# Shaping an antibody interface for an ArsR-family regulator

The target is an ArsR-family transcriptional regulator from *Brevibacterium jeotgali*, or possibly one domain of it.

Target sequence: MADPTRSRVLLALLARPSYPSQLARDLDLTRPNVSNHLTCLRDCGIVVAQMEGRQTRYEIADPHLTRALNALVEVTLAVDVDAPCIDPGCSVLGCCHTAEGSA

The site spans a helical surface that includes Arg31, Ser35, Asn36, Thr39, Arg42 and Asp43, and two neighbouring strands joined by a turn at Gly53 and Arg54. The binder is an antibody Fv.

Starting design: VH: QVQLVQSGAEVKKPGSSVKVSCKASGYRFSVYFTHWVRQAPGQGLEWIGYIGDGGTNIEYNQNFKDKATITADESTNTAYMELSSLRSEDTAFYFCARFEDDGDYWGQGTTVTVSS VL: DIQLTQSPSSLSASVGDRVTMSCKSSQSLYNSRSGQYLLAWYQQKPGKAPKLLIYWADDLHSGVPSRFSGSGSGTDFTLTISSLQPEDIATYYCHQDVKGFTFGGGTKLEIK

Computed backbone of the complex, before any changes:
Amino acid sequence: MADPTRSRVLLALLARPSYPSQLARDLDLTRPNVSNHLTCLRDCGIVVAQMEGRQTRYEIADPHLTRALNALVEVTLAVDVDAPCIDPGCSVLGCCHTAEGSA
Amino acid sequence: QVQLVQSGAEVKKPGSSVKVSCKASGYRFSVYFTHWVRQAPGQGLEWIGYIGDGGTNIEYNQNFKDKATITADESTNTAYMELSSLRSEDTAFYFCARFEDDGDYWGQGTTVTVSS
Amino acid sequence: DIQLTQSPSSLSASVGDRVTMSCKSSQSLYNSRSGQYLLAWYQQKPGKAPKLLIYWADDLHSGVPSRFSGSGSGTDFTLTISSLQPEDIATYYCHQDVKGFTFGGGTKLEIK
């Protein structure tokens, strides 16, 4: 996670499944900013989206992934560097490079 | 900017079919769900169905299950809705929309007129 | 299927008036997973697409004037305009997405 804001979104989802408007409110972020980060996390396979009517609920894709990410986050905090994506099919840094523009 | 741009107005005869397009820009179409809603003249709004997850998740209002077919082309960022066996009561303004929990985006609408 | 009944079907009021309109659902719109009532209010002006005003029964959509507010719970919901403005002439629809996607029949608001 090279983006501190994306890390905050991920940490919130590690704690509980959430909706984009709740994340924006809870983290004091704009709705478009939250949506961009959720899209990147979904593209990387870290989170999944489930439609509940017109609402979209996001959660960590797998409980094993939740445990692995929590362990990695604890290591990252101890070392004070951005953690690489632990999903072999995706790099969080690579997935997030296209999100620094607009929207 | 997020935009949904629909194809132009259609005039069709009863028994024929029509295909309306909805081209998305400003976002990756496959990440979101695209809905279709119609509004007959002087009437309220009626949900038809949606397509999402890159085209693999499709749901219809039961009233439109045998009337509408919703598809998507990810390479062109476009959703389609085809109406078959058109009747005069299918005359309506048809919208595509992207709904979010705290917002939505709507196409400009497409008039479909069915007359003999 | 969930039915939404809006009342009144049409309403006439003067600029500056407080306006209320009702939406009643055939069953509860509560979603226990989000802790919210999945009831939205839309404004539609002639020849235009609907515009979201209120989501989750009482949360104001970004950019919507603060004179608009939503309230209610369970099956009974209200949209309020605290001081009617000329640009508020429109038809207002409620919408639920607990089960399927359903719009109410609408309330047409006119200026006297």

Numbering is sequential along each chain. Antibody residues are labelled heavy or light, and all others belong to the target. Each candidate is made from, and compared with, the best design so far, called the parent. All structures and binding outcomes here are computer predictions, not measurements.

## The light chain along the strands

The first candidate has histidine in place of light Asn31, aspartate in place of light Arg33 and glutamine in place of light Leu38. Binding probably persists about unchanged, and the parent stays. Glu52 loses a hydrogen bond from light Asn31 and a salt bridge from light Arg33, and now faces a like charge. The pose shifts, and the contacts do not explain why these losses are tolerated.

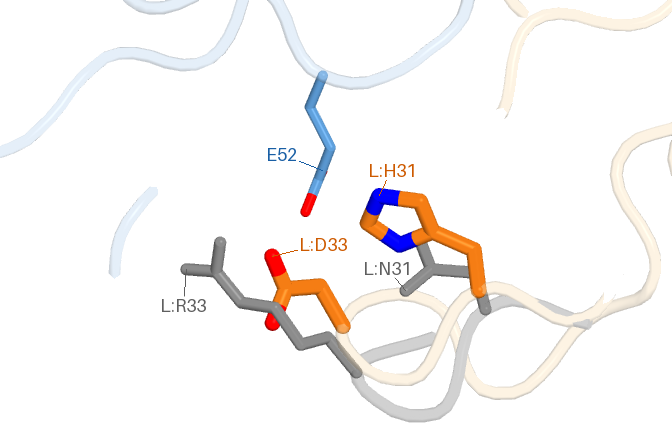
Light Arg33 to aspartate and light Asn31 to histidine near Glu52, with the old binder laid onto the new pose, old side chains gray, new ones orange and target residues blue. Only one of the repeated predictions is pictured each time, with dashes for its possible hydrogen bonds; the discussion ignores those that don't recur across predictions.

With phenylalanine in place of light Trp56, the complex is predicted to form about as readily, so the parent is kept. Tryptophan lies against Tyr19, Gln22 and Gln55, whereas the smaller ring reaches only Gln55. The other two contacts apparently add little.

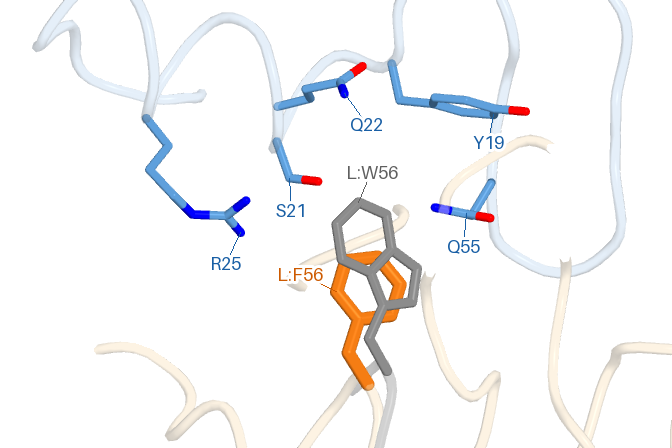
Light Trp56 to phenylalanine, with Tyr19, Gln22 and Gln55.

## The helical surface and the turn

Asparagine in place of heavy Val31, methionine in place of heavy Phe99 and glutamate in place of light Asp97 together make a stronger predicted binder, which becomes the parent. The valine offered a backbone hydrogen bond to Arg42; the asparagine rests on Ser35 and hydrogen-bonds to Asn36 and Thr39. The methionine largely gives up the phenylalanine's packing on Arg54. The glutamate, one carbon longer than aspartate, makes a salt bridge with Arg54 where there had been a hydrogen bond to its backbone. The pose also shifts, and no single mutation can be given the credit.

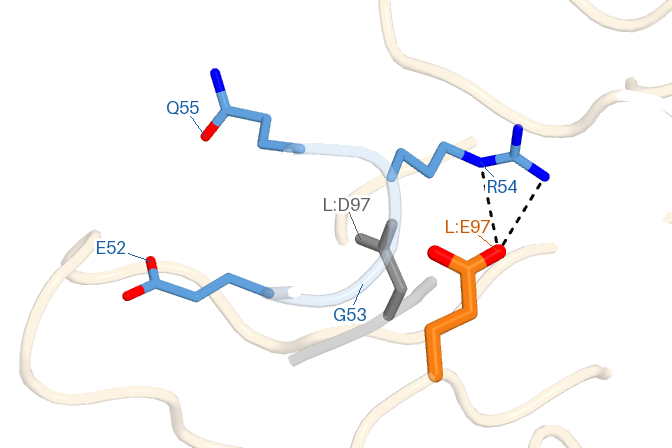
Light Asp97 to glutamate, with Gly53 and Arg54.

The verdict on leucine in place of heavy Asn31 is reduced predicted binding, and the mutation is dropped. Leucine touches Thr39 but cannot reproduce the amide's hydrogen bonds to Asn36 and Thr39. This polar patch of helix seems to prefer a polar partner.

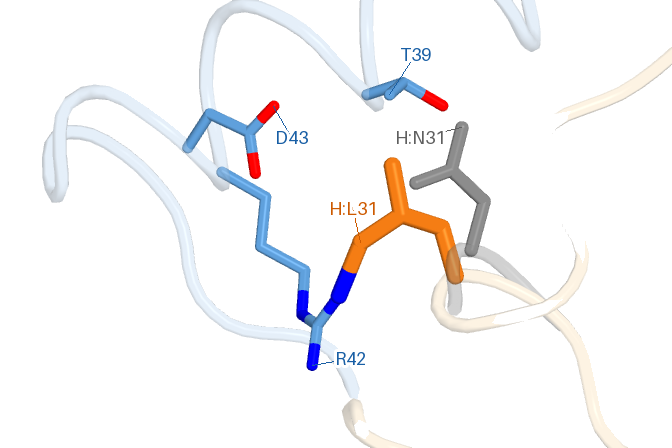
Heavy Asn31 to leucine near Thr39 and Arg42, with the old binder laid onto the new pose.

For the candidate with tryptophan in place of heavy Tyr32, binding probably deteriorates. Tyrosine both packs against Arg31 and hydrogen-bonds to it. Tryptophan packs against Arg31 and Ser35 without that bond, while neighbouring heavy Asn31 loses Ser35 and Asn36. The larger ring may disturb the loop's fit, and tyrosine stays.

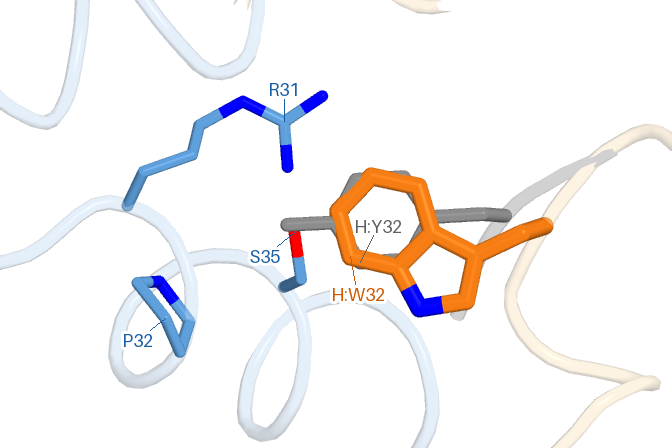
Heavy Tyr32 to tryptophan, with Arg31 and Ser35.

With isoleucine in place of heavy Tyr32, the modelled complex forms less readily, and the parent stands. The branched side chain makes no lasting target contact, and heavy Asn31 again loses Ser35 and Asn36. Tyrosine may matter partly by holding its neighbour in position.

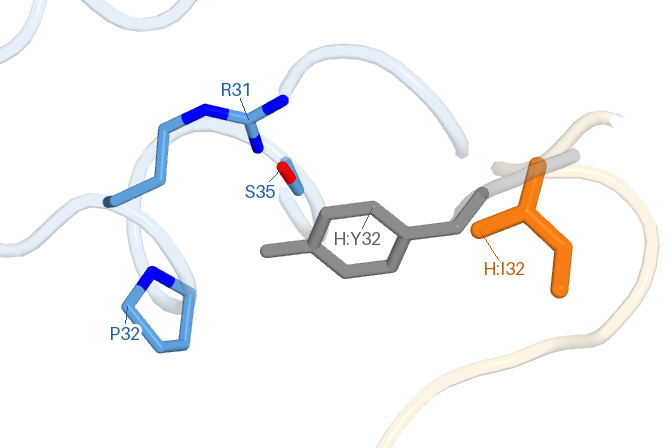
Heavy Tyr32 to isoleucine, with Arg31 and Ser35.

Aspartate in place of light Phe101 leaves the antibody a weaker predicted binder and is not retained. The ring covers Met51 and Gly53, whereas aspartate only grazes Met51. A short, charged group is probably a poor match for this nonpolar surface.

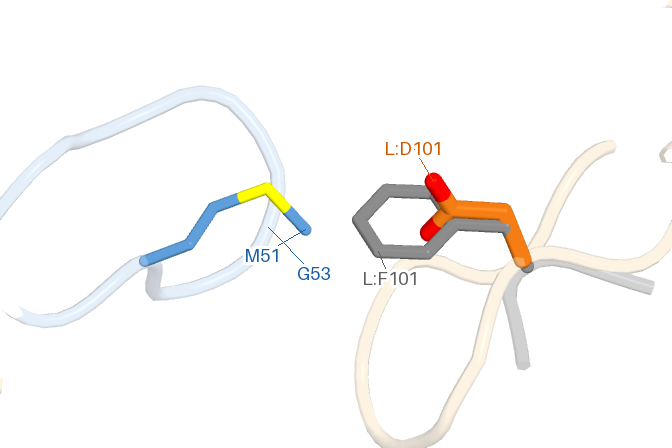
Light Phe101 to aspartate, with Met51 and Gly53.

The verdict on asparagine in place of light Glu97 is greatly reduced predicted binding, so glutamate stays. Asparagine still touches Gly53 and hydrogen-bonds to its backbone, but both the salt bridge and the packing with Arg54 disappear. Pairing with that arginine appears to be this position's main contribution.

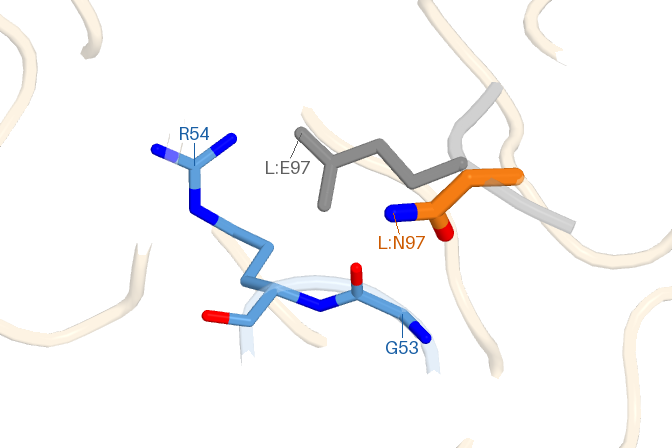
Light Glu97 to asparagine, with Gly53 and Arg54.

## Around Arg42 and the strands

For the candidate with alanine in place of heavy Asp53, binding probably improves, and it becomes the parent. The salt bridge to Arg42 goes, although packing there remains. Heavy Phe33 gains contact with Gln50 and Thr56, and heavy Asn57 hydrogen-bonds to the backbone of Ala49. The smaller residue may let the heavy chain settle against the strands, a benefit that could outweigh the ion pair.

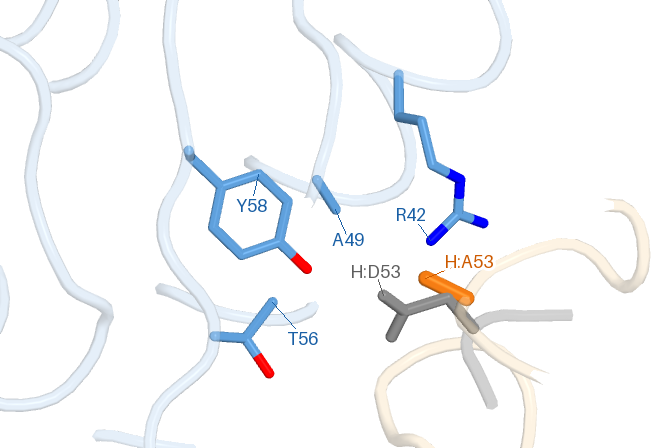
Heavy Asp53 to alanine, with Arg42, Ala49 and Thr56.

With aspartate in place of light Asn31, the complex is predicted to form far less readily, and the mutation is rejected. Asparagine lies against Glu52, so repulsion between two carboxylates is a plausible cause. The candidate has no reliable modelled pose, however, so its contacts cannot confirm this.

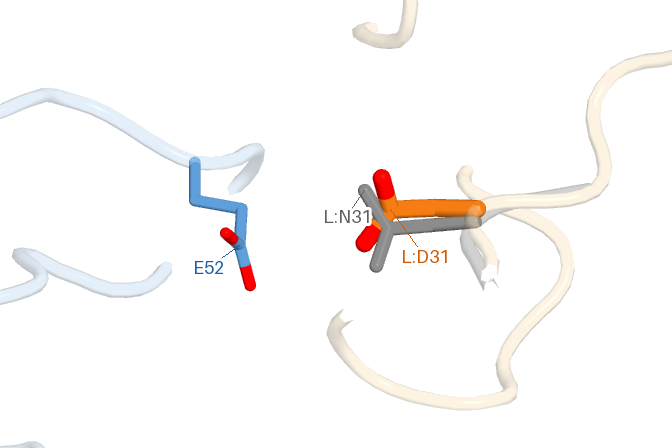
Light Asn31 to aspartate near Glu52, with the variant laid onto the parent's pose.

Isoleucine in place of heavy Ser30 leaves a weaker predicted binder, and serine is kept. The backbone hydrogen bond from this position to Arg42 is lost, and isoleucine merely brushes Thr39. The recently gained contacts with Gln50 and Ala49 also vanish, suggesting that the bulkier residue unseats the surrounding loops.

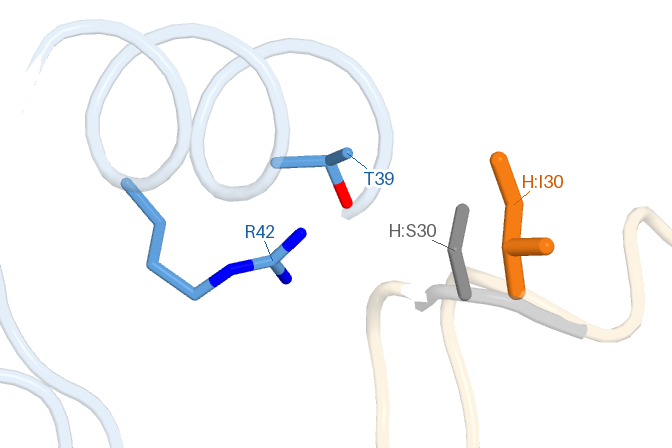
Heavy Ser30 to isoleucine, with Thr39 and Arg42.

The verdict on tryptophan in place of light Glu97 is sharply reduced predicted binding, and the parent is unchanged. Tryptophan packs against Arg54 and Gln55 and hydrogen-bonds to the latter, but cannot form the salt bridge. The pose shifts, and heavy Ser30 and heavy Asn31 lose hydrogen bonds to the helix. As with asparagine, neutral contacts do not seem to make up for the charge.

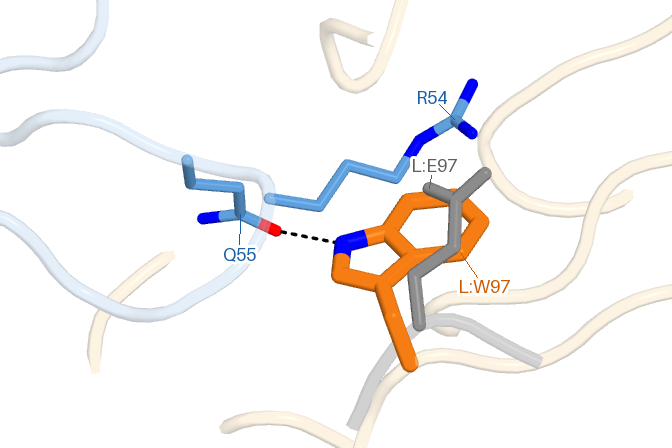
Light Glu97 to tryptophan near Arg54 and Gln55, with the old binder laid onto the new pose.

For the candidate with asparagine in place of light Arg33, binding probably stays about the same, and arginine is retained. Arginine forms a salt bridge with Glu52 but sits close to the like charge of Arg57. Asparagine hydrogen-bonds to Glu52 instead, so the lost attraction and the relieved repulsion may roughly cancel.

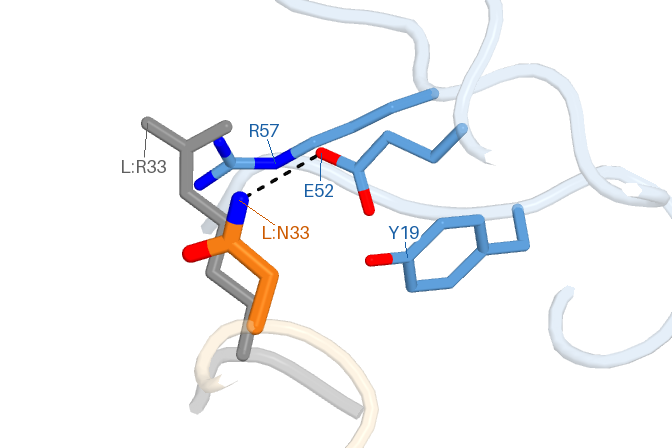
Light Arg33 to asparagine, with Glu52 and Arg57.

With tyrosine in place of light Arg33, the modelled complex forms less readily, and the parent stays. The ring leaves Glu52, packs against Tyr19 and Arg57, and hydrogen-bonds to the backbone of Pro17. Losing Glu52 may contribute, but the first candidate tolerated aspartate here alongside other mutations, so the explanation is incomplete.

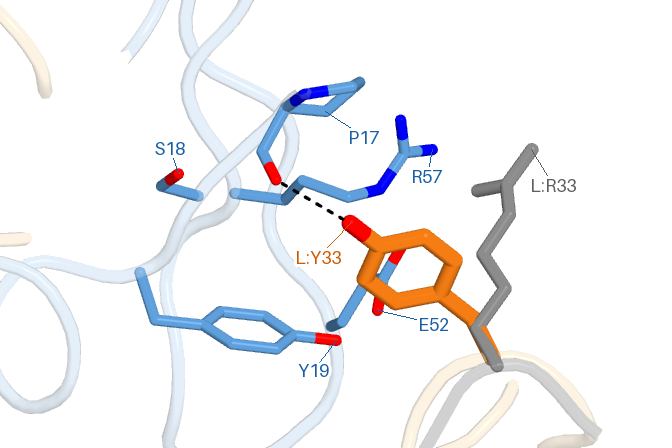
Light Arg33 to tyrosine, with Pro17, Tyr19, Glu52 and Arg57.

## The heavy-chain loops on the helical surface

Leucine in place of heavy Gly52 makes a much stronger predicted binder, which becomes the parent. Glycine has no steady target contact, whereas leucine packs against Arg42, taking over that role from heavy Ala53. Heavy Arg28 also gains contact with Thr39. Arginine has a long hydrocarbon stem, and leucine probably fills an empty space beside it.

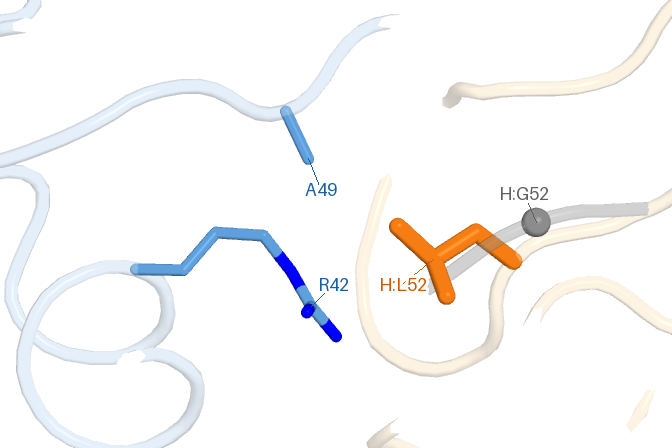
Heavy Gly52 to leucine, with Arg42 and Ala49.

The next candidate has threonine in place of heavy Ser30, alanine in place of heavy Gly54 and leucine in place of heavy Asp102. The verdict is greatly reduced predicted binding, and none is carried forward. Threonine preserves the backbone hydrogen bond to Arg42, and alanine loses only glycine's glancing contact with Asp43. Leucine gives up the aspartate's packing and salt bridge with Arg31. That loss is a likely contributor, but heavy Ala53 also loses a backbone hydrogen bond to Arg42, and the three effects cannot be separated.

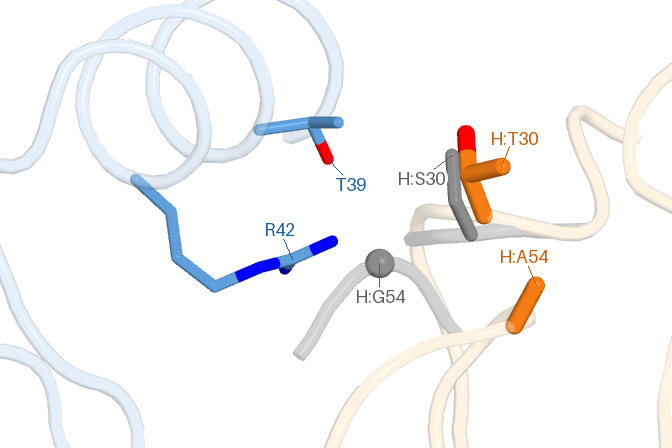
Heavy Ser30 to threonine and heavy Gly54 to alanine, with Thr39 and Arg42.

For the candidate with glutamate in place of heavy Tyr32, binding probably deteriorates sharply, and tyrosine remains. In this parent the ring only skims Arg31 and Ser35, while glutamate makes a salt bridge with Arg31. Yet three acidic heavy-chain residues already pair with that arginine, so another may crowd the charges. Heavy Asn31 also loses its bond to Asn36, as with both earlier replacements of this tyrosine.

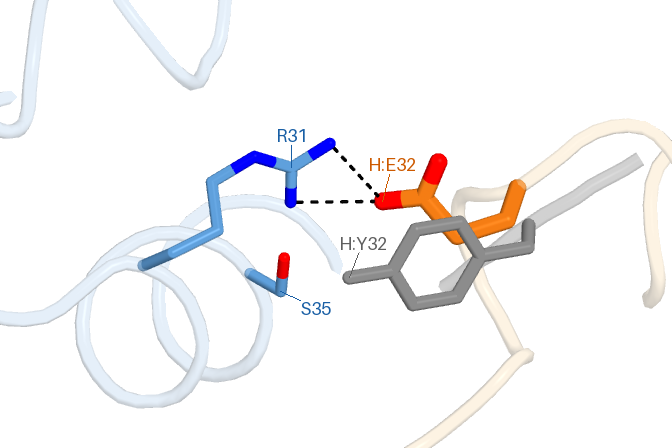
Heavy Tyr32 to glutamate, with Arg31 and Ser35.

## What this target wants from a binder

The best design is the candidate that introduced heavy Leu52. It also carries heavy Asn31, heavy Ala53, heavy Met99 and light Glu97. It is predicted to bind far better than the starting antibody, with a confidently modelled interface.

Final design: VH: QVQLVQSGAEVKKPGSSVKVSCKASGYRFSNYFTHWVRQAPGQGLEWIGYILAGGTNIEYNQNFKDKATITADESTNTAYMELSSLRSEDTAFYFCARMEDDGDYWGQGTTVTVSS VL: DIQLTQSPSSLSASVGDRVTMSCKSSQSLYNSRSGQYLLAWYQQKPGKAPKLLIYWADDLHSGVPSRFSGSGSGTDFTLTISSLQPEDIATYYCHQEVKGFTFGGGTKLEIK

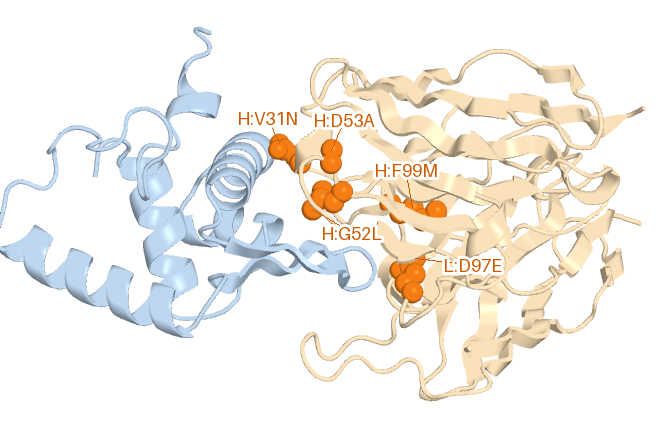
The whole final complex, with the target pale blue, the binder pale orange and side chains that differ from the start as orange spheres.

The predictions favor different partners for three target arginines. Arg54 pairs with light Glu97 and heavy Asp104, and the glutamate is especially costly to replace. Arg31 pairs with heavy Glu100, heavy Asp101 and heavy Asp102. Arg42 is better served by packing from heavy Leu52 and backbone hydrogen bonds from heavy Ser30 and heavy Ala53 than by an aspartate at heavy position 53.

Between these anchors, the predictions favor a hydrogen-bonding amide at heavy Asn31 for Asn36 and Thr39, with heavy Tyr32 beside it. Met51 is covered by the aromatic rings of heavy Phe33, heavy Tyr50 and light Phe101. There is more latitude at light position 56, which accepts phenylalanine, and light position 33, which accepts asparagine.

The predictions argue against an acid at light positions 31 or 101 or heavy position 32, and against isoleucine at heavy position 30 or tyrosine at light position 33. A new contact, even a salt bridge, is best judged by what happens to the contacts around it.